Biochemist: The target comes from a Pseudomonadota multi-sensor hybrid histidine kinase: MSDADLNLLPLIDDEVIVELRDVMEDGFAELINIFLQDLPVQIEQLQGAIAQGNADDLYRVAHKLKSGCGSIGAPRLTELVRRLEQAGRQKTLEGAVELLRQAETVAGETVAGLQAQLN

The starting binder is a nanobody: QVQLQESGGGLVQAGGSLRVSCAASGRTFGIRTKAWFRQAPGKEREFLAAMGVFGNTLYGDSVRGRFTISRDYAKNSVDLQLDGLRPEDTAVYYCAASTRTTTSSSLKSYDYWGQGTQVTVSS

Computed backbone of the complex, before any changes:
Amino acid sequence: MSDADLNLLPLIDDEVIVELRDVMEDGFAELINIFLQDLPVQIEQLQGAIAQGNADDLYRVAHKLKSGCGSIGAPRLTELVRRLEQAGRQKTLEGAVELLRQAETVAGETVAGLQAQLN
Amino acid sequence: QVQLQESGGGLVQAGGSLRVSCAASGRTFGIRTKAWFRQAPGKEREFLAAMGVFGNTLYGDSVRGRFTISRDYAKNSVDLQLDGLRPEDTAVYYCAASTRTTTSSSLKSYDYWGQGTQVTVSS
């Protein structure tokens, strides 16, 4: 998927957010806060995997983060993390630095979007 | 404990450039923001730049676009590129770190500090 295709994905999937509010009720804020608490740790783990040239760790961390991003309704971040997961699976760290840089930026924007949901 | 180690300082002529690097070791999990400060003789410690875990940056006014903070992904370090150096940039340059994801120019926001690296700019 090209960079142009990435920009077509929203930062936050409003339909997922509506469903989460309905299903989780009082637990919605806790779910969001758990994701927000975990995200910086997972980004740090991705940074470490790339610095160490550890493709297996890159795959494992990205795979887990991808699932969390999808569940919370963050499709743009999900796609970047999927590309990082693929880089780890294919043992190709060329280009992973740029993907991580993009994921860091989109993660920050996603954090702001999710925080706005906590009114 | 977290240990921050600065490197890359030295003597350079006015107009020159240096790159200073900050690496963390020890109990580094949860370190989310790194910053650069400097302290010239007889002056208070001055904020230069900060970078958070999401690549968010903040710059102090005194550097006026001459200094650039970046992450070196191969070394997992946060570096400060010092361009257009002047004799008044002579100082000890310090790396600092925080567990907060937001950047700040306040000394009080940073709980971990390196020993510093000397940058000396000659005429």
């Amino acid at each position: 998927m090209s960079d142009a295709d990435l920009n077509l994905l929203p930062l936050i999937d409003d339909e997922v957010i509506v469903e989460l509010r309905d299903v989780m009720e009082d637990g919605f804020a806790e779910l969001i806060n758990i994701f927000l608490q975990d995200l910086p740790v997972q980004i740090e783990q991705l940074q470490g995997a790339i610095a160490q040239g550890n493709a297996d760790d890159l795959y494992r961390v990205a795979h887990k983060l991808k699932s969390g991003c999808g569940s919370i309704g963050a499709p743009r971040l999900t796609e970047l993390v999927r590309r990082l997961e693929q880089a780890g699976r294919q043992k190709t760290l060329e280009g992973a630095v740029e993907l991580l840089r993009q994921a860091e930026t989109v993660a920050g924007e996603t954090v702001a979007g999710l925080q706005a949901q906590l009114n | 404990q977290v240990q921050l180690q600065e490197s890359g300082g030295g003597l350079v002529q006015a107009g020159g450039s240096l790159r200073v690097s900050c690496a963390a070791s020890g109990r580094t999990f949860g370190i989310r923001t790194k910053a650069w400060f400097r302290q010239a003789p007889g002056k208070e410690r001055e904020f230069l730049a900060a970078m958070g875990v999401f690549g968010n940056t903040l710059y102090g006014d005194s550097v006026r676009g001459r200094f650039t903070i970046s992450r070196d992904y191969a070394k997992n370090s946060v570096d400060l590129q010092l361009d257009g150096l002047r004799p008044e940039d002579t100082a000890v340059y310090y790396c600092a770190a925080s567990t907060r994801t937001t950047t700040s120019s306040s000394l009080k926001s940073y709980d971990y500090w390196g020993q510093g690296t000397q940058v000396t700019v000659s005429s």

Numbering is sequential along each chain, not by antibody convention. Where is the site?

Structural biologist: On target helices spanning roughly residues 39–57 and 97–111, which mix hydrophobic and polar side chains. All structures and outcomes here are computed, not measured.

Biochemist: I'll compare each nanobody variant with the incumbent, the best design so far. Take Arg32→Ile in CDR1 with Phe54→Thr in CDR2. Arg32 rests on target Pro40, and Phe54 on target Leu39, Pro40, Ile43, Ala107, Gly108 and Val111. Is this a predicted upgrade or downgrade?

Structural biologist: A large downgrade, with no reliable binding pose. Threonine may cover that hydrophobic patch poorly, but either mutation could be responsible.

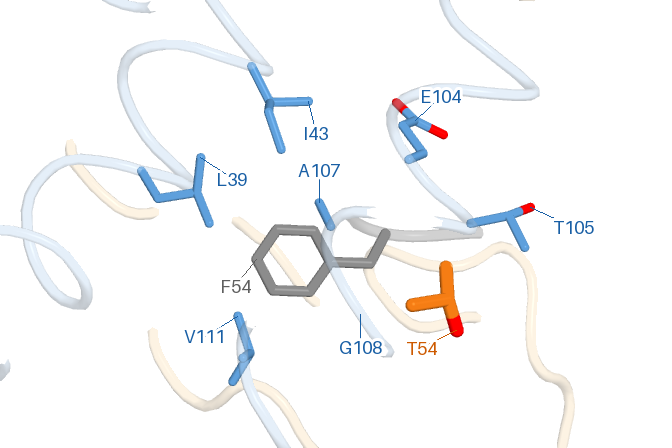
Phe54→Thr near target Leu39, Ile43 and Val111, with the old side chain gray, the new one orange and target residues blue. These views use one predicted model apiece and draw its polar contacts as dashes; the text counts only contacts that most of the models share.

Biochemist: Does Phe54→Ser alone, on that same patch, reduce predicted binding?

Structural biologist: Yes, sharply, and no convincing complex emerges. A small polar side chain probably cannot replace the ring's nonpolar surface.

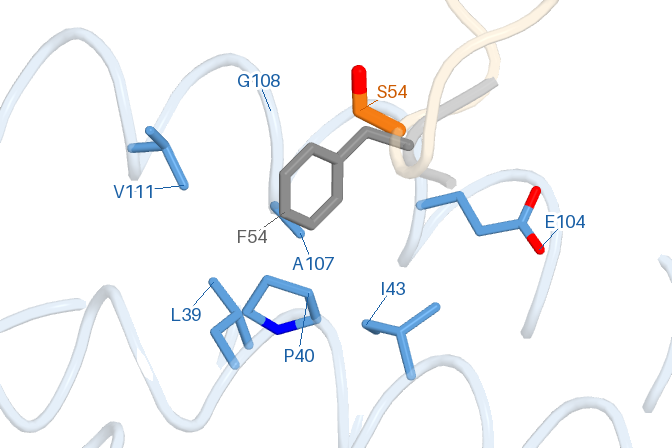
Phe54→Ser, overlaid on the incumbent's pose, near target Leu39, Ile43 and Val111.

Biochemist: Gly30 in CDR1 grazes target Glu44. Does Gly30→Arg weaken the modelled interaction?

Structural biologist: Yes, greatly, leaving the pose uncertain. Despite the complementary charge, the loop may need glycine's small size or backbone freedom.

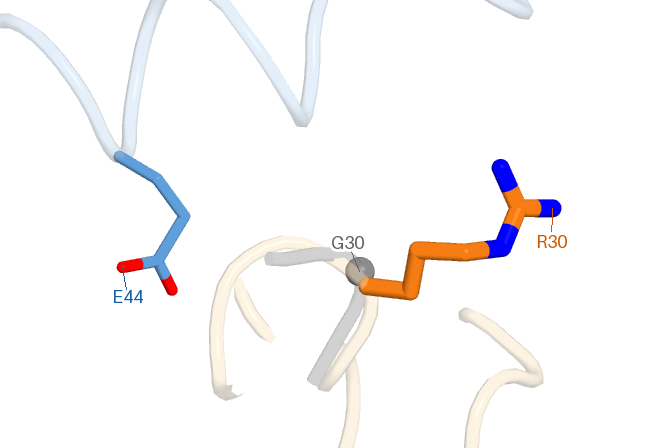
Gly30→Arg beside target Glu44.

Biochemist: Val53 in CDR2 sits against target Ile43. Is Val53→His predicted to be a stronger binder or a weaker one?

Structural biologist: Much weaker, with no dependable docking. A polar ring is plausibly a poor partner for isoleucine.

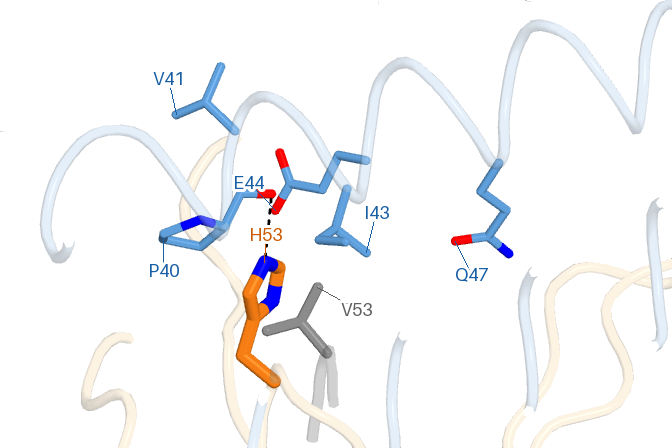
Val53→His near target Pro40, Ile43 and Glu44.

Biochemist: Gly30→Asn with Val53→Phe changes the residues by target Glu44 and Ile43, respectively. Is predicted binding diminished?

Structural biologist: Yes, diminished. Asn30 only brushes Glu44, while Phe53 reaches Pro40, Ile43 and Glu44. However, binder Arg32 loses Pro40, and Phe54 loses Leu39 and Pro40. The added ring may crowd its neighbours, though Asn30 could contribute.

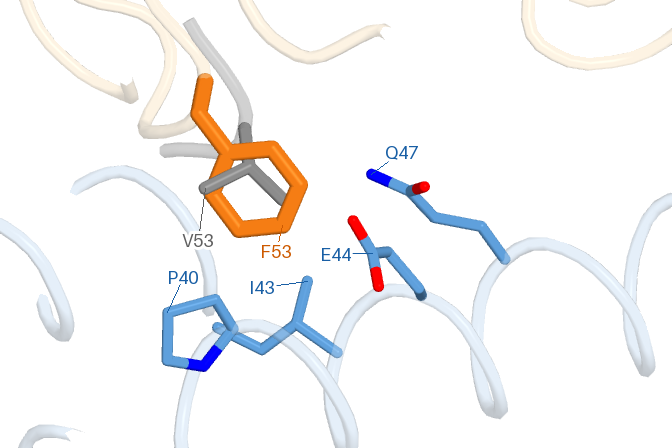
Val53→Phe near target Pro40, Ile43 and Glu44.

Biochemist: Say whether Phe54→Val, on the patch around target Ile43 and Val111, raises predicted binding.

Structural biologist: It doesn't; it lowers it steeply, and no clear pose remains. Valine is hydrophobic but probably too short to span the patch.

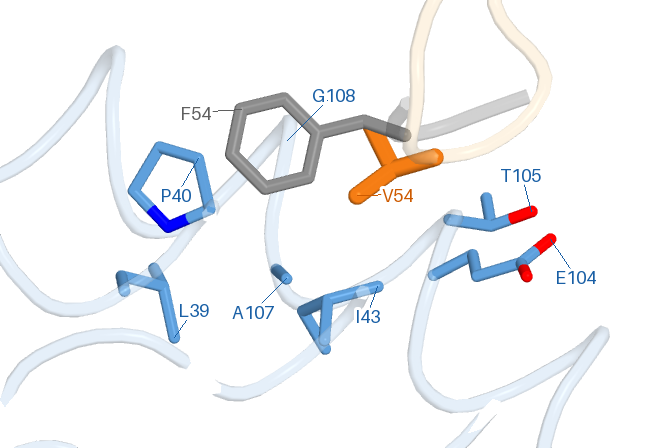
Phe54→Val, overlaid on the incumbent's pose, near target Leu39, Ile43 and Ala107.

Biochemist: Phe54→Ile alters that contact too, and comes with Thr101→Arg in CDR3, where threonine touches target Pro40. A predicted upgrade or downgrade?

Structural biologist: A large downgrade, without a trustworthy pose. Isoleucine may lack reach, or arginine may crowd Pro40; their effects cannot be separated.

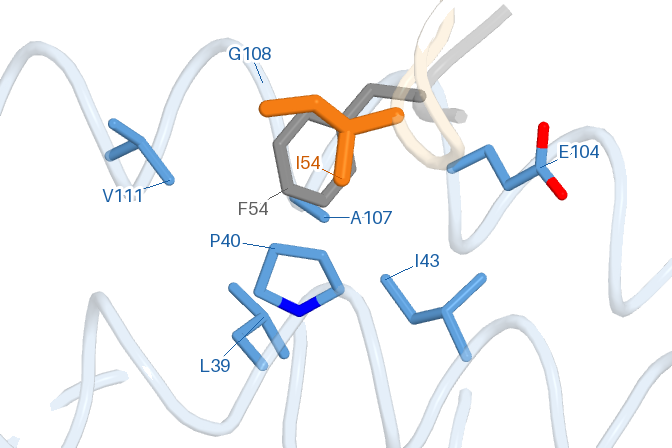
Phe54→Ile near target Leu39, Ile43 and Val111.

Biochemist: Thr28 in CDR1 has no consistent target contact, while Phe54 covers the hydrophobic patch. Does Thr28→Glu with Phe54→Met reduce predicted binding?

Structural biologist: No, it increases it, and this becomes the incumbent. Glu28 skims target Glu44, and Met54 keeps the ring's contacts except Gly108. Binder Val53 gains Glu44, though Arg32 loosens from Pro40 and framework Arg71 loses its salt bridge to target Glu104. Long, flexible methionine plausibly fits the patch, but the contacts don't explain the gain, and neither mutation can take sole credit.

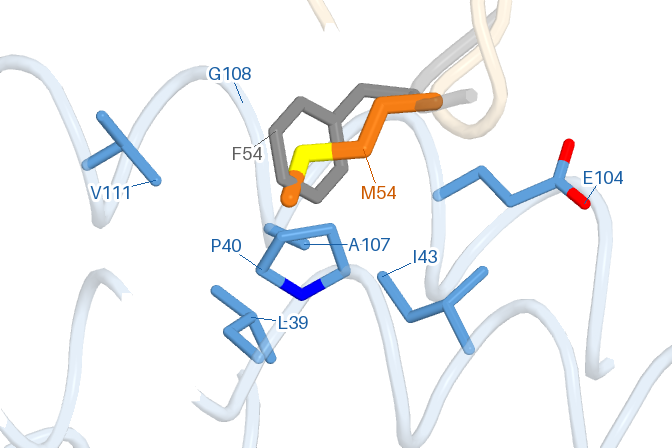
Phe54→Met near target Leu39, Ile43 and Val111.

Biochemist: Arg32 now lies only lightly against target Pro40, Val41 and Glu44. Does Arg32→Tyr weaken the modelled interaction?

Structural biologist: Yes, severely, and the nanobody has no settled placement. Arginine's marginal contacts don't explain that; perhaps the ring fits poorly with the loops as they stand.

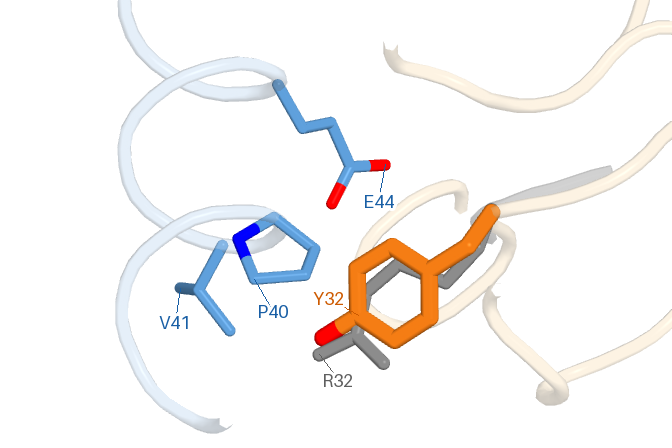
Arg32→Tyr near target Pro40, Val41 and Glu44.

Biochemist: Val53 now touches target Pro40, Ile43 and Glu44, with a backbone hydrogen bond to Gln47. Is Val53→Ile a stronger or weaker predicted binder?

Structural biologist: Far weaker, with no credible pose. One extra carbon may be hard to accommodate beside binder Met54.

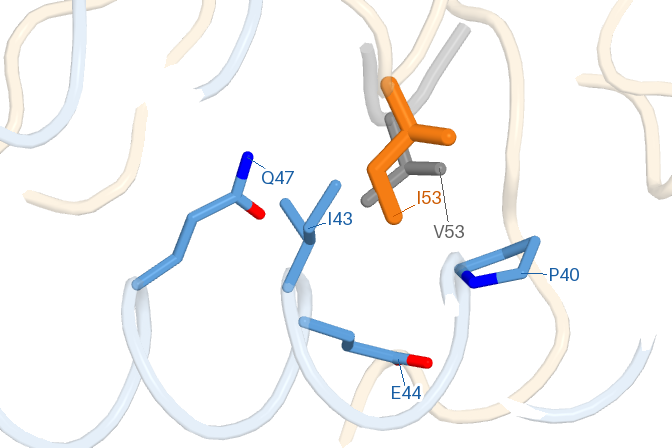
Val53→Ile near target Pro40, Ile43, Glu44 and Gln47.

Biochemist: Now pair Val53→Ile, at that same spot, with Met54→Phe. Methionine contacts target Leu39, Pro40, Ile43, Ala107 and Val111. Is predicted binding diminished?

Structural biologist: No, it is enhanced, and both mutations join Glu28 in the incumbent. Ile53 keeps Pro40, Ile43 and Glu44 but not the Gln47 hydrogen bond; Phe54 exchanges Pro40 for Gly108. Binder Arg32 regains Pro40, while framework Asn76 leaves target Ala51. Only position 54 differs from the previous variant, so Ile53 appears to need the ring beside it, perhaps because they pack together around Ile43.

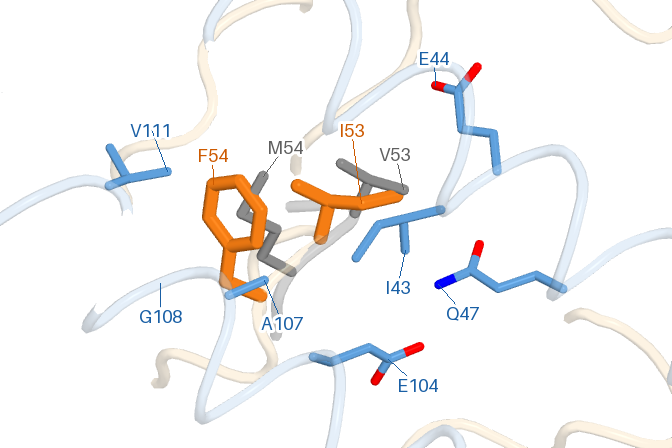
Met54→Phe and Val53→Ile near target Ile43, Glu44 and Val111.

Biochemist: Phe29 in CDR1 makes no lasting target contact, and Phe54 is back on its patch. Say whether Phe29→Asp with Phe54→Thr raises predicted binding.

Structural biologist: It doesn't; binding falls a long way and the pose is unresolved. Short side chains at 54 have consistently fared badly, so threonine is suspect, although aspartate might also repel target Glu44.

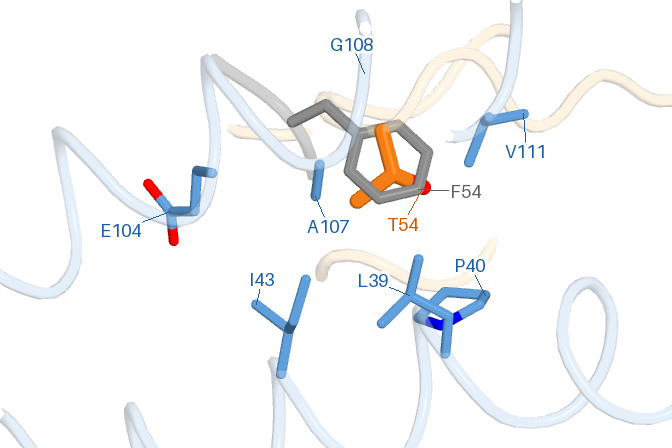
Phe54→Thr near target Leu39, Ile43 and Val111.

Biochemist: Phe54 touches target Leu39, Ile43, Ala107, Gly108 and Val111. Is Phe54→Gln a predicted upgrade or downgrade?

Structural biologist: A large downgrade, lacking a well-defined complex. Glutamine has roughly methionine's length, but its amide likely finds few hydrogen-bond partners on this surface.

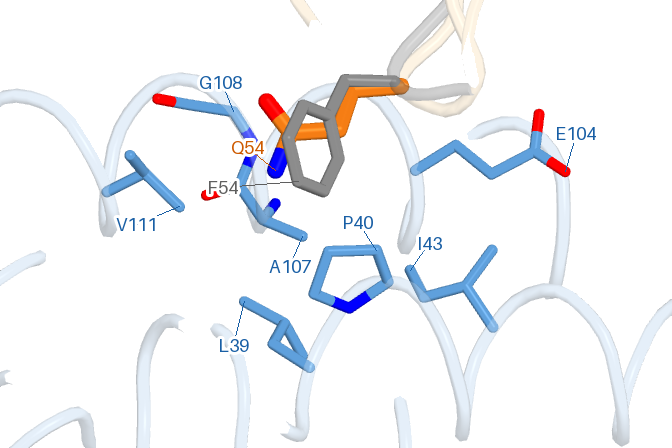
Phe54→Gln, overlaid on the incumbent's pose, near target Leu39, Ile43 and Val111.

Biochemist: In this incumbent, Arg32 rests on target Pro40. Does Arg32→Tyr reduce predicted binding here?

Structural biologist: No, it increases it, so Tyr32 is carried forward. The ring lies on Pro40 and Val41. Binder Gly30 gains a backbone hydrogen bond to Glu44, Phe54 recovers Pro40, and Asn76 returns to Ala51. Aromatic rings pack well on proline, but this mutation fares badly alongside Val53 and Met54, so its benefit presumably depends on how CDR2 sits.

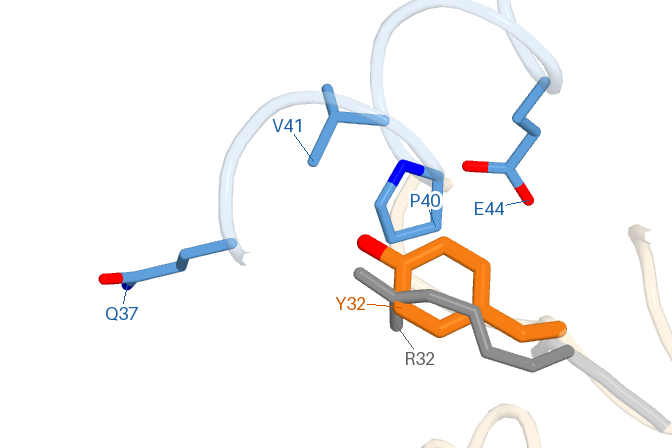
Arg32→Tyr near target Pro40, Val41 and Glu44.

Biochemist: Phe29 now leans on target Gln45. Does Phe29→Ser weaken the modelled interaction?

Structural biologist: No, the interaction tightens, and Ser29 stays. It hydrogen-bonds to target Glu44 through both backbone and side chain. Binder Arg27 gains a hydrogen bond to the Gln45 backbone and a salt bridge to Asp57, and Glu28 settles on Gln45, although Phe54 loses Pro40. A small hydroxyl-bearing residue probably lets CDR1 nestle against this polar surface.

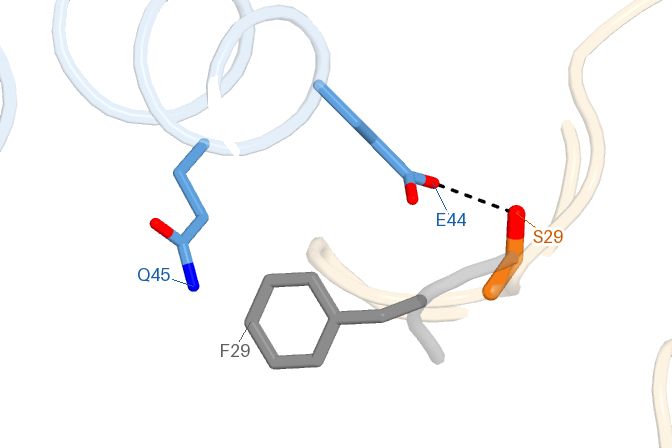
Phe29→Ser near target Glu44 and Gln45.

Biochemist: Which design is best overall?

Structural biologist: That one, with Thr28→Glu, Phe29→Ser, Arg32→Tyr and Val53→Ile. It is predicted to bind far better than the start, with a confidently modelled interface: QVQLQESGGGLVQAGGSLRVSCAASGRESGIYTKAWFRQAPGKEREFLAAMGIFGNTLYGDSVRGRFTISRDYAKNSVDLQLDGLRPEDTAVYYCAASTRTTTSSSLKSYDYWGQGTQVTVSS

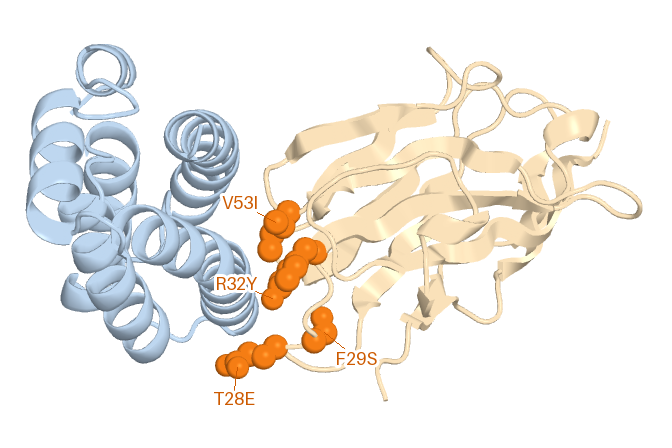
The final complex, with the target pale blue, the binder pale orange and side chains that differ from the start as orange spheres.

Biochemist: What does this target want from a binder?

Structural biologist: The predictions favor a large hydrophobic residue at binder position 54, covering target Leu39, Ile43, Ala107, Gly108 and Val111. Phenylalanine serves in the best design; methionine works only in one combination. With Phe54, they favor aliphatic Ile53 and then aromatic Tyr32, both around target Pro40.

Toward target Glu44, Gln45 and Asp57, they favor a polar CDR1: small Ser29 and Gly30 hydrogen-bonding to Glu44, Glu28 to Gln45, and Arg27 pairing with Asp57.

Unchanged binder residues complete the interface, though none is varied alone. Tyr73 lies along target Val97, Leu100 and Arg101 and hydrogen-bonds to Glu104, while Arg71 meets Gln47, Asn76 meets Ala51, and Thr101 meets Pro40.

The predictions disfavor short or polar side chains at 54, arginine at 30, and histidine, possibly any ring, at 53. They also warn against judging positions 32, 53 and 54 independently, since the same mutation can help or hurt depending on its neighbours.